Designing an antibody Fv against an acylphosphatase-like protein

This site poses a problem of mixed chemistry: a binder must accommodate leucines and a tryptophan set among acidic, basic and polar side chains, across strands and loops. The target is an acylphosphatase-like domain-containing protein from a marine sediment metagenome. All structures and outcomes here are computed predictions, not measurements.

Target: MKKEEIDNKKKNTKKARAHLLISGRVQGVAFRYYTIDMAQSLGIKGWVKNCWDGNVEIVMEGEEDKVKELINWCYRGPGSAIVEKVDIEWEKYRGEFNSFGIRG

Starting Fv: VH: EVQLVESGGGLVQPGGSLRLSCAASGFSISSSIIHWVRQAPGKGLEWVGAINLSLGRINYADSVKGRFTISADTSKNTAYLQMNSLRAEDTAVYYCARFKSPLTRYSGDYWGQGTLVTVSS VL: DIQMTQSPSSLSASVGDRVTITCRASQVNRFRLAWYQQKPGKAPKLLIYAASNLQSGVPSRFSGSGSGTDFTLTISSLQPEDFATYYCQQSGDSTDTFGQGTKVEIK

Here is the predicted structure of the unmutated complex.
């Protein structure tokens, strides 16, 4: 196979959906707003929410590579955040979102 | 050993008041979320309210809001449910339950045995 | 906020049967979905948390599944000690809701 064909076959065009629960000092640090900016730049749709228990919850849909990039950022979060744990559930892609915004 | 023990139940007339206690041992309530759940005789489980002590947050079911108050005394490792303006439909066994870890914060992994409140003339 | 519809309200089954109980939630939230068993005169016992995780000490014949708004508790081979009432539970943002319960009886 030509190098270009091999490189194209390595390209991941698969759609993915991930549901995240983020624990730590993650509320009151603009986590939601930075997440929106990142998601929009990555073409990711879904939502981000501050939970009553102090966690941040995210549902994201998009290209798998881009979803993984946003997840990687969530391990660090904004500069003022202290992310202690990221729990991830991969779900069936539904294509149900038109934008990425704050829920609740 | 984690334990929760409810107390303070009894017979009370409509319009009366009772205070229930949920004494915890084997863990600190200051790092947990304590839920109150009730069950009327022969009926299902009904959530009453919860206190998140680490964040200072309290919430109630619509059916009891304005009449019931949840509080805690961390020095006694005890949560309380103050019930005012009691009605016949408040007759139930009242449980307290612990919700703790990030995933199990949404699930009661330890429950007390319950205390019966009967509201009757 | 969250509305829970649990079905059936009761069922009769024989020892060894596969039993399936369904819970429909108004919101999609696998992290917040739990199943409990309750026997008469006893407190509820947690079986499944986060939709599919088996609580420590619970027999492996119990399993949880589902996605979207539909969640299922399955008992793969019903045992005599499994005759009880089962509840699903899901928290919303700051409130919790229980299903109405399913009583599992001996046929």
């Amino acid at each position: 196979m030509k190098k270009e064909e091999i490189d194209n076959k390595k390209k991941n065009t698969k759609k993915a959906r991930a549901h995240l629960l983020i624990s730590g000092r993650v509320q009151g640090v603009a986590f939601r707003y930075y997440t929106i900016d990142m998601a929009q730049s990555l073409g990711i749709k879904g939502w981000v929410k501050n939970c009553w228990d102090g966690n941040v919850e995210i549902v994201m849909e998009g290209e798998e590579d881009k979803v993984k990039e946003l997840i990687n950022w969530c391990y660090r979060g904004p500069g003022s955040a202290i992310v202690e744990k990221v729990d991830i559930e991969w779900e069936k892609y539904r294509g149900e979102f038109n934008s990425f915004g704050i829920r609740g | 050993e984690v334990q929760l023990v409810e107390s303070g139940g009894g017979l009370v007339q409509p319009g009366g008041s009772l205070r229930l206690s949920c004494a915890a041992s084997g863990f600190s309530i200051s790092s947990s979320i304590i839920h109150w759940v009730r069950q009327a005789p022969g009926k299902g489980l009904e959530w009453v309210g919860a206190i998140n002590l680490s964040l200072g947050r309290i919430n109630y079911a619509d059916s009891v809001k304005g009449r019931f108050t949840i509080s805690a005394d961390t020095s006694k490792n005890t949560a309380y449910l103050q019930m005012n303006s009691l009605r016949a439909e408040d007759t139930a066994v009242y449980y307290c339950a612990r919700f703790k870890s990030p995933l199990t914060r949404y699930s009661g992994d330890y429950w007390g045995q319950g205390t019966l409140v009967t509201v009757s003339s | 906020d969250i509305q829970m519809t649990q079905s059936p309200s009761s069922l009769s089954a024989s020892v060894g049967d596969r039993v399936t109980i369904t819970c429909r939630a108004s919101q999609v939230n696998r992290f917040r979905l739990a199943w409990y068993q309750q026997k008469p005169g006893k407190a509820p016992k947690l079986l499944i948390y986060a939709a599919s995780n088996l609580q420590s000490g619970v027999p492996s014949r119990f399993s949880g599944s589902g996605s979207g708004t539909d969640f299922t508790l399955t008992i793969s081979s019903l045992q005599p000690e499994d005759f009880a009432t089962y509840y699903c539970q899901q928290s919303g943002d700051s409130t919790d809701t229980f299903g109405q319960g399913t009583k599992v009886e001996i046929k």

Binder residues carry H: (heavy chain) or L: (light chain), numbered sequentially along each chain; unprefixed residues are the target's. Each variant is built from, and compared with, the best design so far, called the working design.

Problem 1. Do H:Ile33→Thr (CDR-H1) and L:Arg32→Ile (CDR-L1) make a better or a worse binder? Solution. A far worse one, by prediction, with no reliable placement on the target. H:Ile33 lay against Trp52, and L:Arg32 formed a salt bridge with Glu57, though near the like-charged Lys49. Either substitution could be responsible.

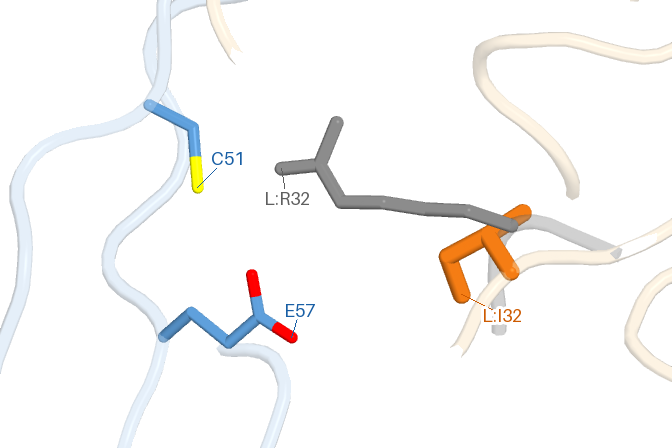
L:Arg32→Ile overlaid on the earlier pose near Cys51 and Glu57, with the old side chain gray, the new one orange and target residues blue. In every panel, a dashed line is a polar contact in that particular model; a bond that most other predictions lack is treated as absent in the text.

Problem 2. Is binding preserved, improved or reduced following L:Ser94→Asp (CDR-L3)? Solution. Predicted binding is preserved. Aspartate rests against Trp52 as serine did, suggesting that either small polar side chain fits. The working design stays.

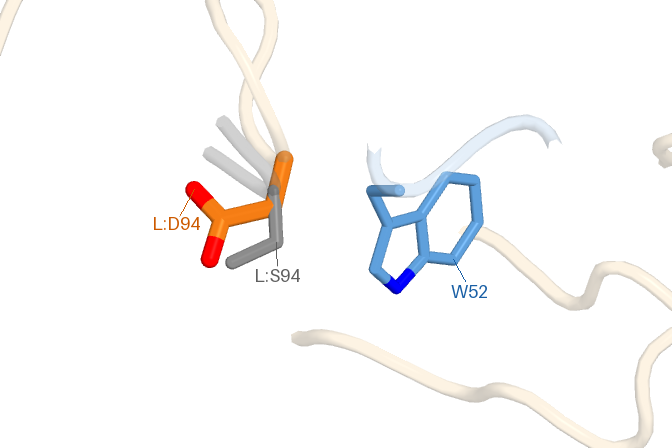
L:Ser94→Asp beside Trp52.

Problem 3. True or false: L:Arg32→Tyr would outperform the working design. Solution. True, as modelled, and it is carried forward. Tyrosine gives up the Glu57 salt bridge but lies against Leu21 and Asp53 and hydrogen-bonds to Asp53 and Asn55. A neutral ring with a hydroxyl plausibly suits this mixed patch and avoids repelling Lys49. The gain comes despite losses elsewhere, including the H:Tyr106 hydrogen bond to Asp53.

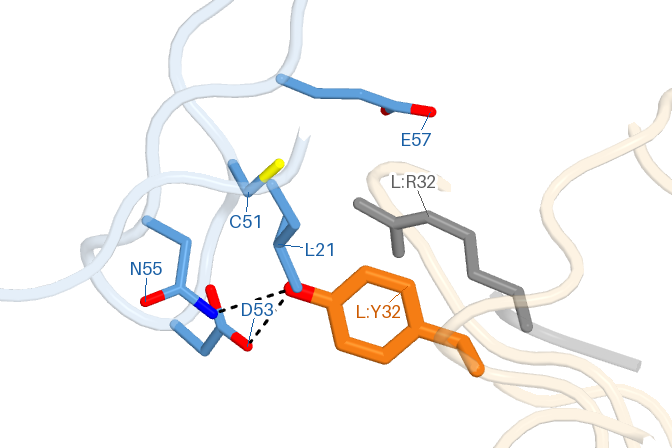
L:Arg32→Tyr with Leu21, Cys51, Asp53, Asn55 and Glu57.

Problem 4. Does L:Asn29→Thr (CDR-L1) give a better or a worse binder? Solution. Neither; predicted binding stays comparable, and asparagine is kept. Its hydrogen bond to Glu57 disappears and threonine finds no lasting contact, while H:Leu103 meets Ser23. That bond appears dispensable here.

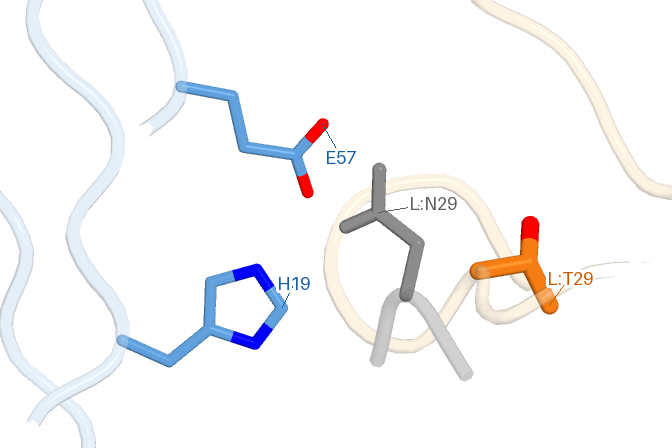
L:Asn29→Thr near His19 and Glu57.

Problem 5. Do H:Asn52→Ser (CDR-H2) and L:Phe31→Tyr (CDR-L1) preserve, improve or reduce binding? Solution. They sharply reduce predicted binding, leaving no dependable pose. H:Asn52 touched Trp52, while L:Phe31 covered His19, Leu20, Leu21 and Asp87. An added hydroxyl might crowd that patch, or serine might be too short; the pair cannot be separated.

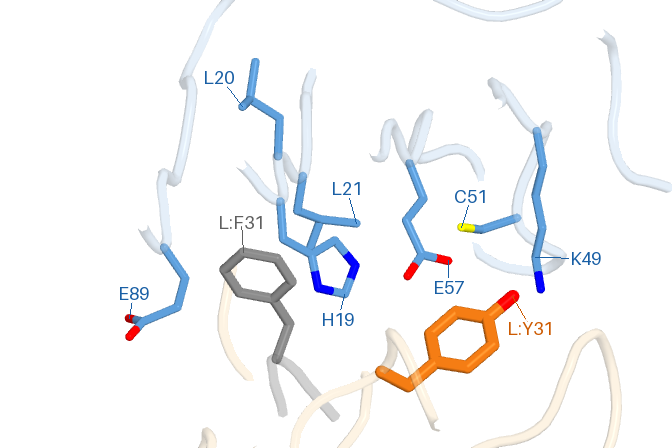
L:Phe31→Tyr overlaid on the earlier pose near His19, Leu20 and Leu21.

Problem 6. True or false: H:Arg57→Leu (CDR-H2) would beat the working design. Solution. False; it is predicted to fall far behind, with no credible pose. Arginine lay along Trp52 and hydrogen-bonded to Gln27 and the backbone of Cys51 and Trp52. Leucine's side chain cannot donate hydrogen bonds, which probably costs an anchor.

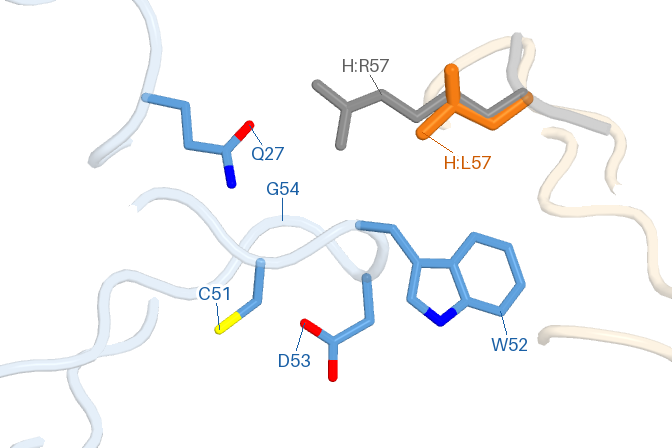
H:Arg57→Leu with Gln27, Cys51 and Trp52.

Problem 7. Is the binder better or worse with H:Asn52→Leu and H:Tyr106→Ser (CDR-H3)? Solution. Better, by prediction, and both substitutions enter the working design. Leucine extends the Trp52 contact to Asp53, while serine abandons tyrosine's contacts with both. Elsewhere, H:Pro102 meets Asp53, the H:Leu103 backbone bonds to Lys85, and H:Arg105 leaves that lysine's like charge. The loops may settle more comfortably, but neither substitution earns sole credit.

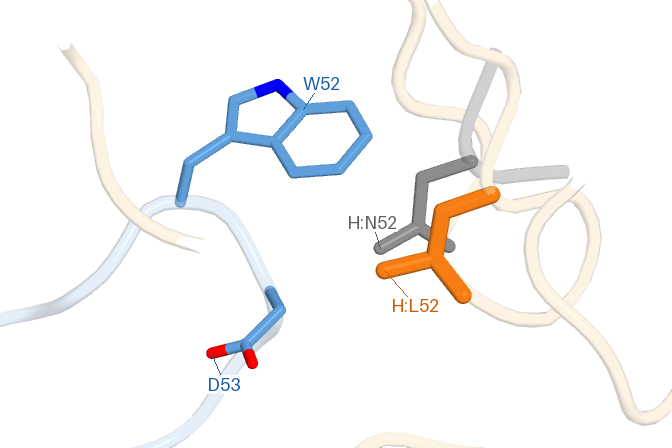
H:Asn52→Leu beside Trp52 and Asp53.

Problem 8. Is binding preserved, improved or reduced following L:Asn29→Tyr and L:Tyr32→Leu? Solution. Predicted binding is greatly reduced, and the pose becomes uncertain. L:Asn29 bonded to Glu57; L:Tyr32 touched Leu21 and Cys51 and bonded to Asp53 and Asn55. Losing that hydroxyl, adding bulk at L:29, or both could be responsible.

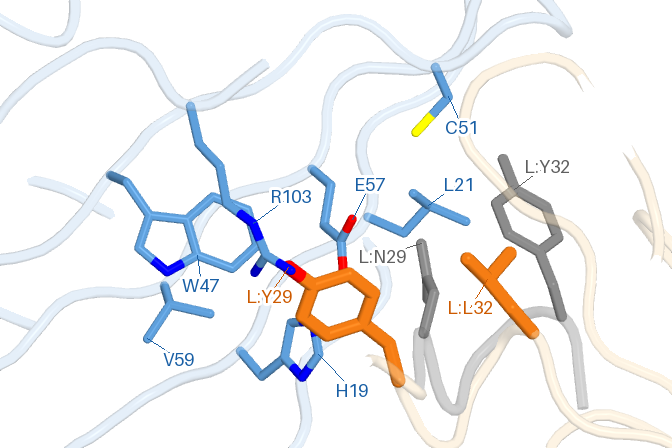
L:Asn29→Tyr and L:Tyr32→Leu overlaid on the earlier pose near His19, Leu21, Cys51 and Glu57.

Problem 9. True or false: H:Leu52→Asn with H:Leu103→Thr (CDR-H3) would outperform the working design. Solution. False; the two are predicted to tie, and neither substitution is kept. Asparagine retains Trp52, trading the Asp53 contact for a bond to the Trp52 backbone. Threonine retains Ser23 but loses the Glu84 contact and the backbone bond to Lys85. Neither leucine seems essential, although opposing effects could cancel.

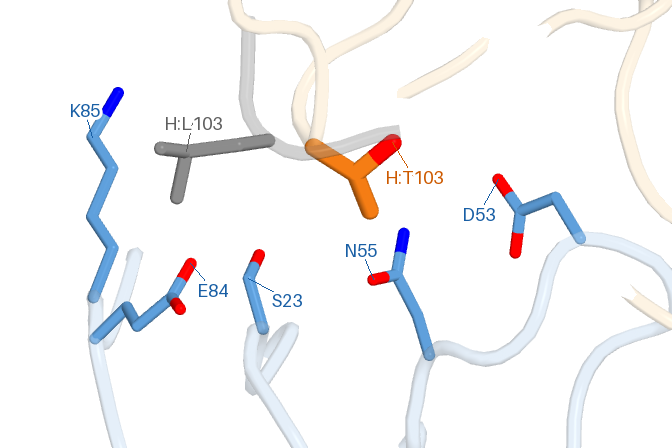
H:Leu103→Thr near Ser23, Glu84 and Lys85.

Problem 10. Does L:Ser94→Leu make a better or a worse binder? Solution. A much worse one, as computed. Serine has no persistent contact in the working design; leucine only grazes Trp52, while H:Leu52 loses its hold on that residue. Since aspartate was tolerated, nonpolar bulk may be what unsettles this spot.

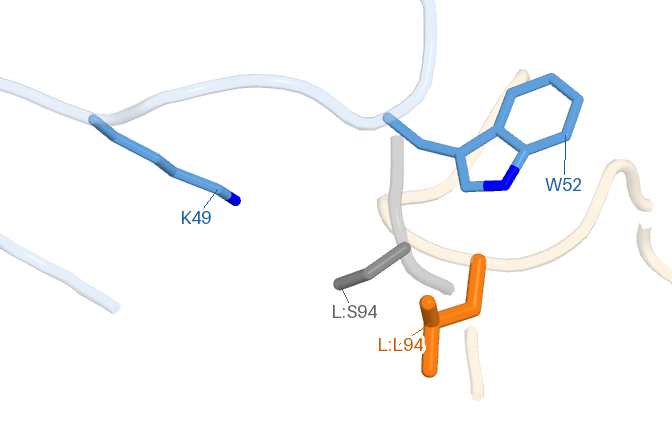
L:Ser94→Leu near Lys49 and Trp52.

Problem 11. Does H:Leu55→Ile (CDR-H2) preserve, improve or reduce binding? Solution. It strongly reduces predicted binding. A faint contact with Asp53 and Gly54 becomes a faint one with Trp52, and H:Arg105 loses a hydrogen bond to Ser23. These changes hardly explain the drop; branching nearer the backbone might distort the loop.

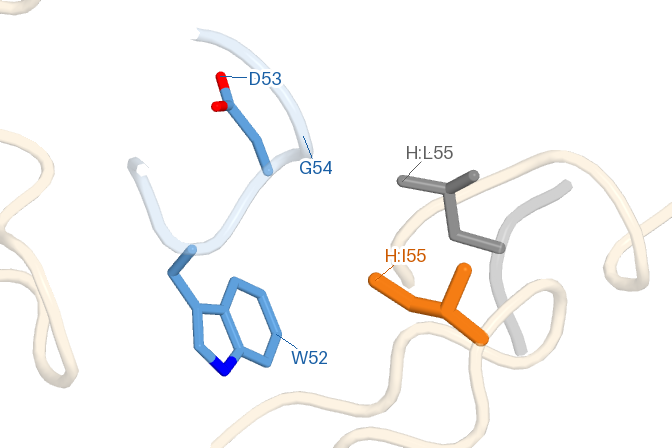
H:Leu55→Ile with Trp52, Asp53 and Gly54.

Problem 12. True or false: H:Leu103→Gly would beat the working design. Solution. True, by prediction, and glycine is adopted. Leucine touched Ser23 and Glu84 and bonded to Lys85 through its backbone; glycine merely brushes Ser23, Lys85 and Asp87. However, H:Pro102 shifts from Asp53 to Leu21, H:Ile33 reaches Asp53, and H:Arg57 regains a bond to the Cys51 backbone. Extra room or flexibility may help, though similar shifts accompanied the tied threonine variant, so contacts are only a partial explanation.

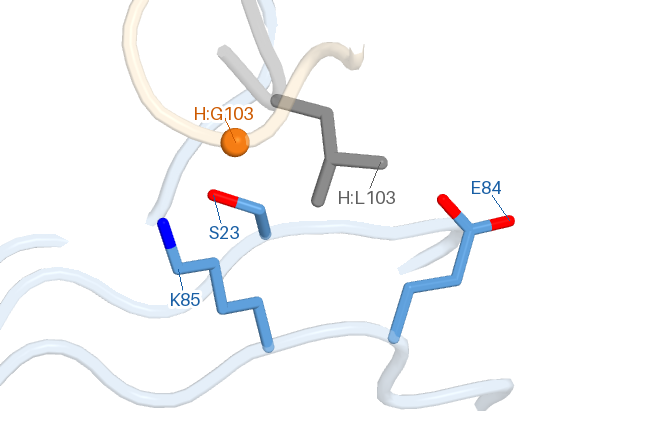
H:Leu103→Gly near Ser23, Glu84 and Lys85.

Problem 13. Is the binder better or worse after H:Arg57→Ser? Solution. Far worse, the prediction says. Serine scarcely reaches Trp52, and the bonds to Gln27 and the Cys51 and Trp52 backbone vanish; a new H:Pro102 backbone bond to Asn55 does not compensate. Taken with leucine's result, this suggests the position needs both reach and hydrogen-bond donors.

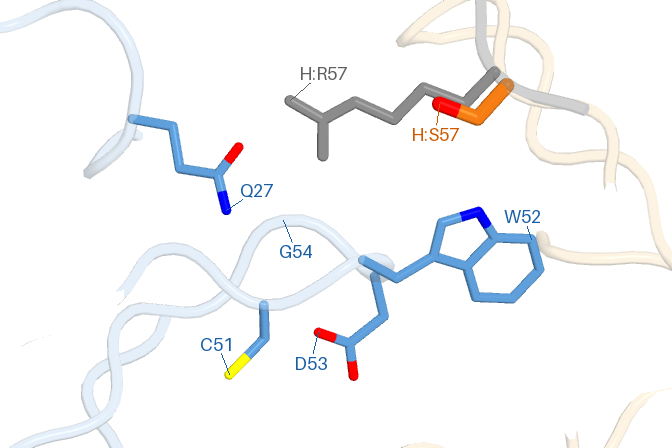
H:Arg57→Ser with Gln27, Cys51 and Trp52.

Problem 14. Is binding preserved, improved or reduced following L:Asn29→Leu? Solution. Modelled binding is greatly reduced. The Glu57 bond goes, H:Pro102 leaves Leu21, and L:Tyr32 no longer rests against Asp53, although L:Arg30 gains a salt bridge with Glu91. Threonine shed the same Glu57 bond harmlessly in an earlier design, so leucine's greasy bulk is the likelier problem.

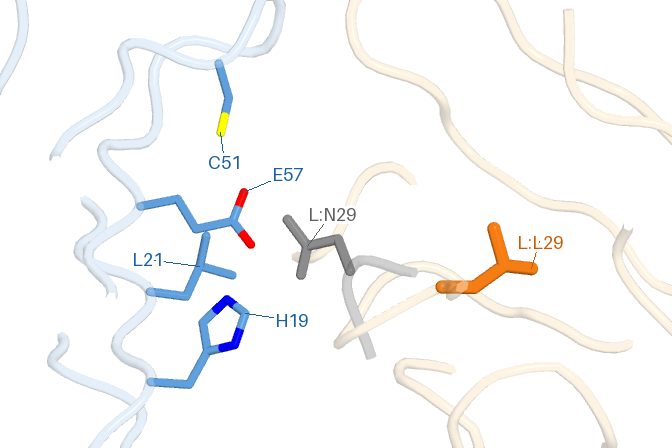
L:Asn29→Leu near His19, Leu21 and Glu57.

Problem 15. True or false: H:Ile33→Val with L:Tyr32→Arg would outperform the working design. Solution. False; it is expected to underperform. The shorter valine keeps Trp52 but loses Asp53. Arginine touches Cys51 and forms a salt bridge with Asp53, giving up Leu21 and Asn55, and H:Pro102 also leaves Leu21. Thinner nonpolar contact may be the cost, but this variant cannot apportion it.

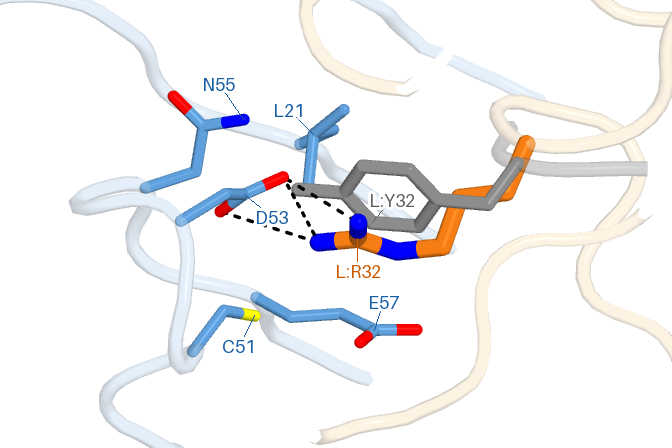
L:Tyr32→Arg with Leu21, Cys51, Asp53 and Asn55.

Problem 16. Do H:Leu52→Ala and H:Asn59→Ile (both CDR-H2) make a better or a worse binder? Solution. A worse one, as modelled. Alanine only skims Trp52 and loses Asp53, while isoleucine touches Trp52 as asparagine did. H:Arg57 also loses its Cys51 bond. Reduced cover of the tryptophan is a plausible cause, though neither substitution is isolated.

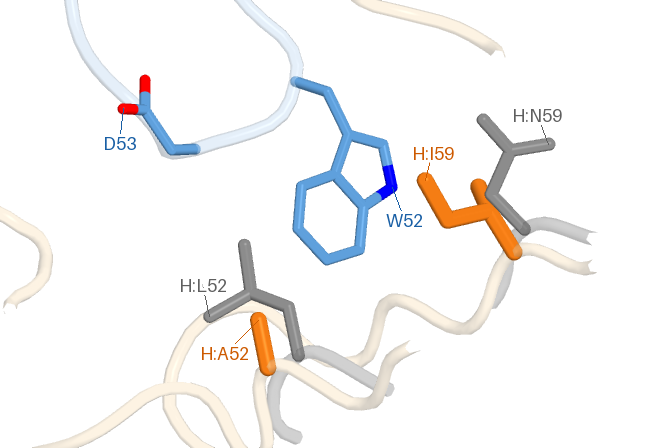
H:Leu52→Ala and H:Asn59→Ile beside Trp52 and Asp53.

Problem 17. Does L:Tyr32→Arg alone preserve, improve or reduce binding? Solution. It preserves predicted binding, and tyrosine stays. A salt bridge with Asp53 replaces tyrosine's contacts, and the H:Pro102 backbone picks up Asn55. Tyrosine's earlier advantage thus seems to depend on its surroundings, and the loss in variant 15 points to H:Ile33→Val, alone or in combination.

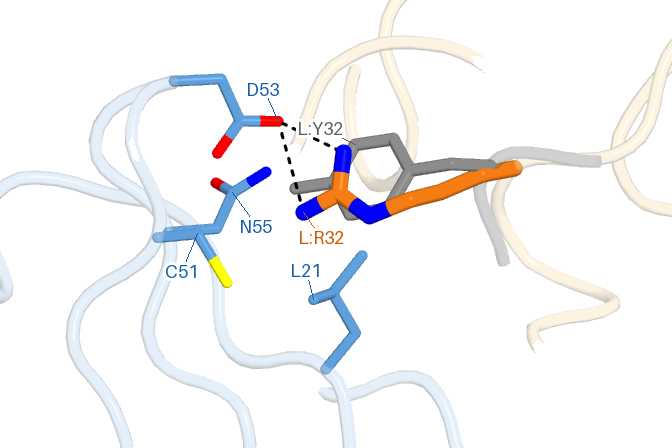
L:Tyr32→Arg near Leu21, Cys51, Asp53 and Asn55.

Problem 18. True or false: H:Arg57→Leu with L:Asn29→Asp would beat the working design. Solution. False; it is predicted to trail badly, with no trustworthy pose. Leucine removes the arginine's hydrogen bonds, and aspartate puts a negative charge where asparagine bonded to Glu57. H:Arg57→Leu was highly damaging alone in variant 6, so aspartate's share is unknown.

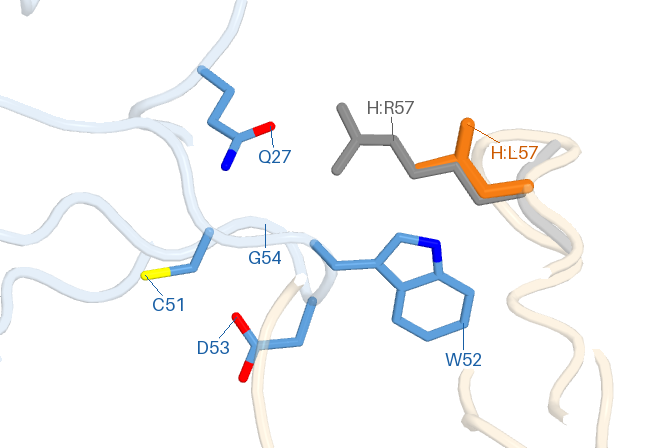
H:Arg57→Leu overlaid on the earlier pose near Gln27, Cys51 and Trp52.

The best design overall is variant 12, carrying H:Asn52→Leu, H:Leu103→Gly, H:Tyr106→Ser and L:Arg32→Tyr. It is predicted to bind far better than the starting Fv, with moderate confidence in its interface.

Final Fv: VH: EVQLVESGGGLVQPGGSLRLSCAASGFSISSSIIHWVRQAPGKGLEWVGAILLSLGRINYADSVKGRFTISADTSKNTAYLQMNSLRAEDTAVYYCARFKSPGTRSSGDYWGQGTLVTVSS VL: DIQMTQSPSSLSASVGDRVTITCRASQVNRFYLAWYQQKPGKAPKLLIYAASNLQSGVPSRFSGSGSGTDFTLTISSLQPEDFATYYCQQSGDSTDTFGQGTKVEIK

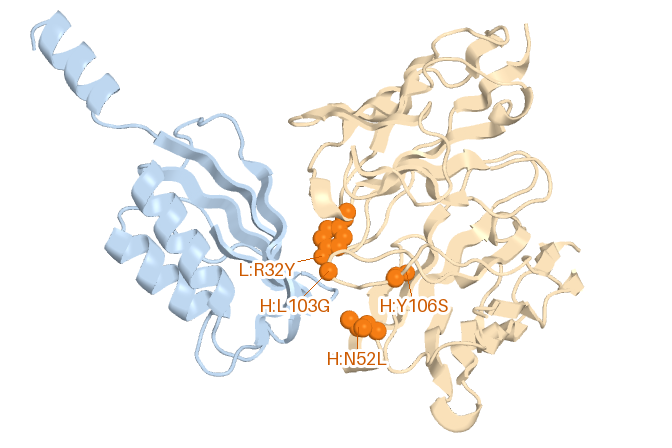
The final complex, with the target pale blue, the binder pale orange and side chains that differ from the start as orange spheres.

What does this target want? Around Trp52, the predictions favor the long, hydrogen-bonding H:Arg57, flanked by H:Ile33, H:Asn59 and a medium-sized residue at H:52, whether leucine or asparagine. Around Leu21 they favor the rings of L:Phe31 and H:Pro102, with a residue at L:32 that can bond to Asp53: tyrosine or, in the final setting, arginine. The modelled salt bridges from L:Arg30 to Glu89 and L:Asp93 to Lys49 complete the interface, though neither was varied.

The predictions also favor glycine at H:103 and small polar residues at L:29 and L:94. They argue against leucine at either of those light-chain positions, isoleucine at H:55 and, most consistently, replacing H:Arg57. Shrinking H:Ile33 or H:Leu52 also looks risky, although that evidence comes only from paired substitutions.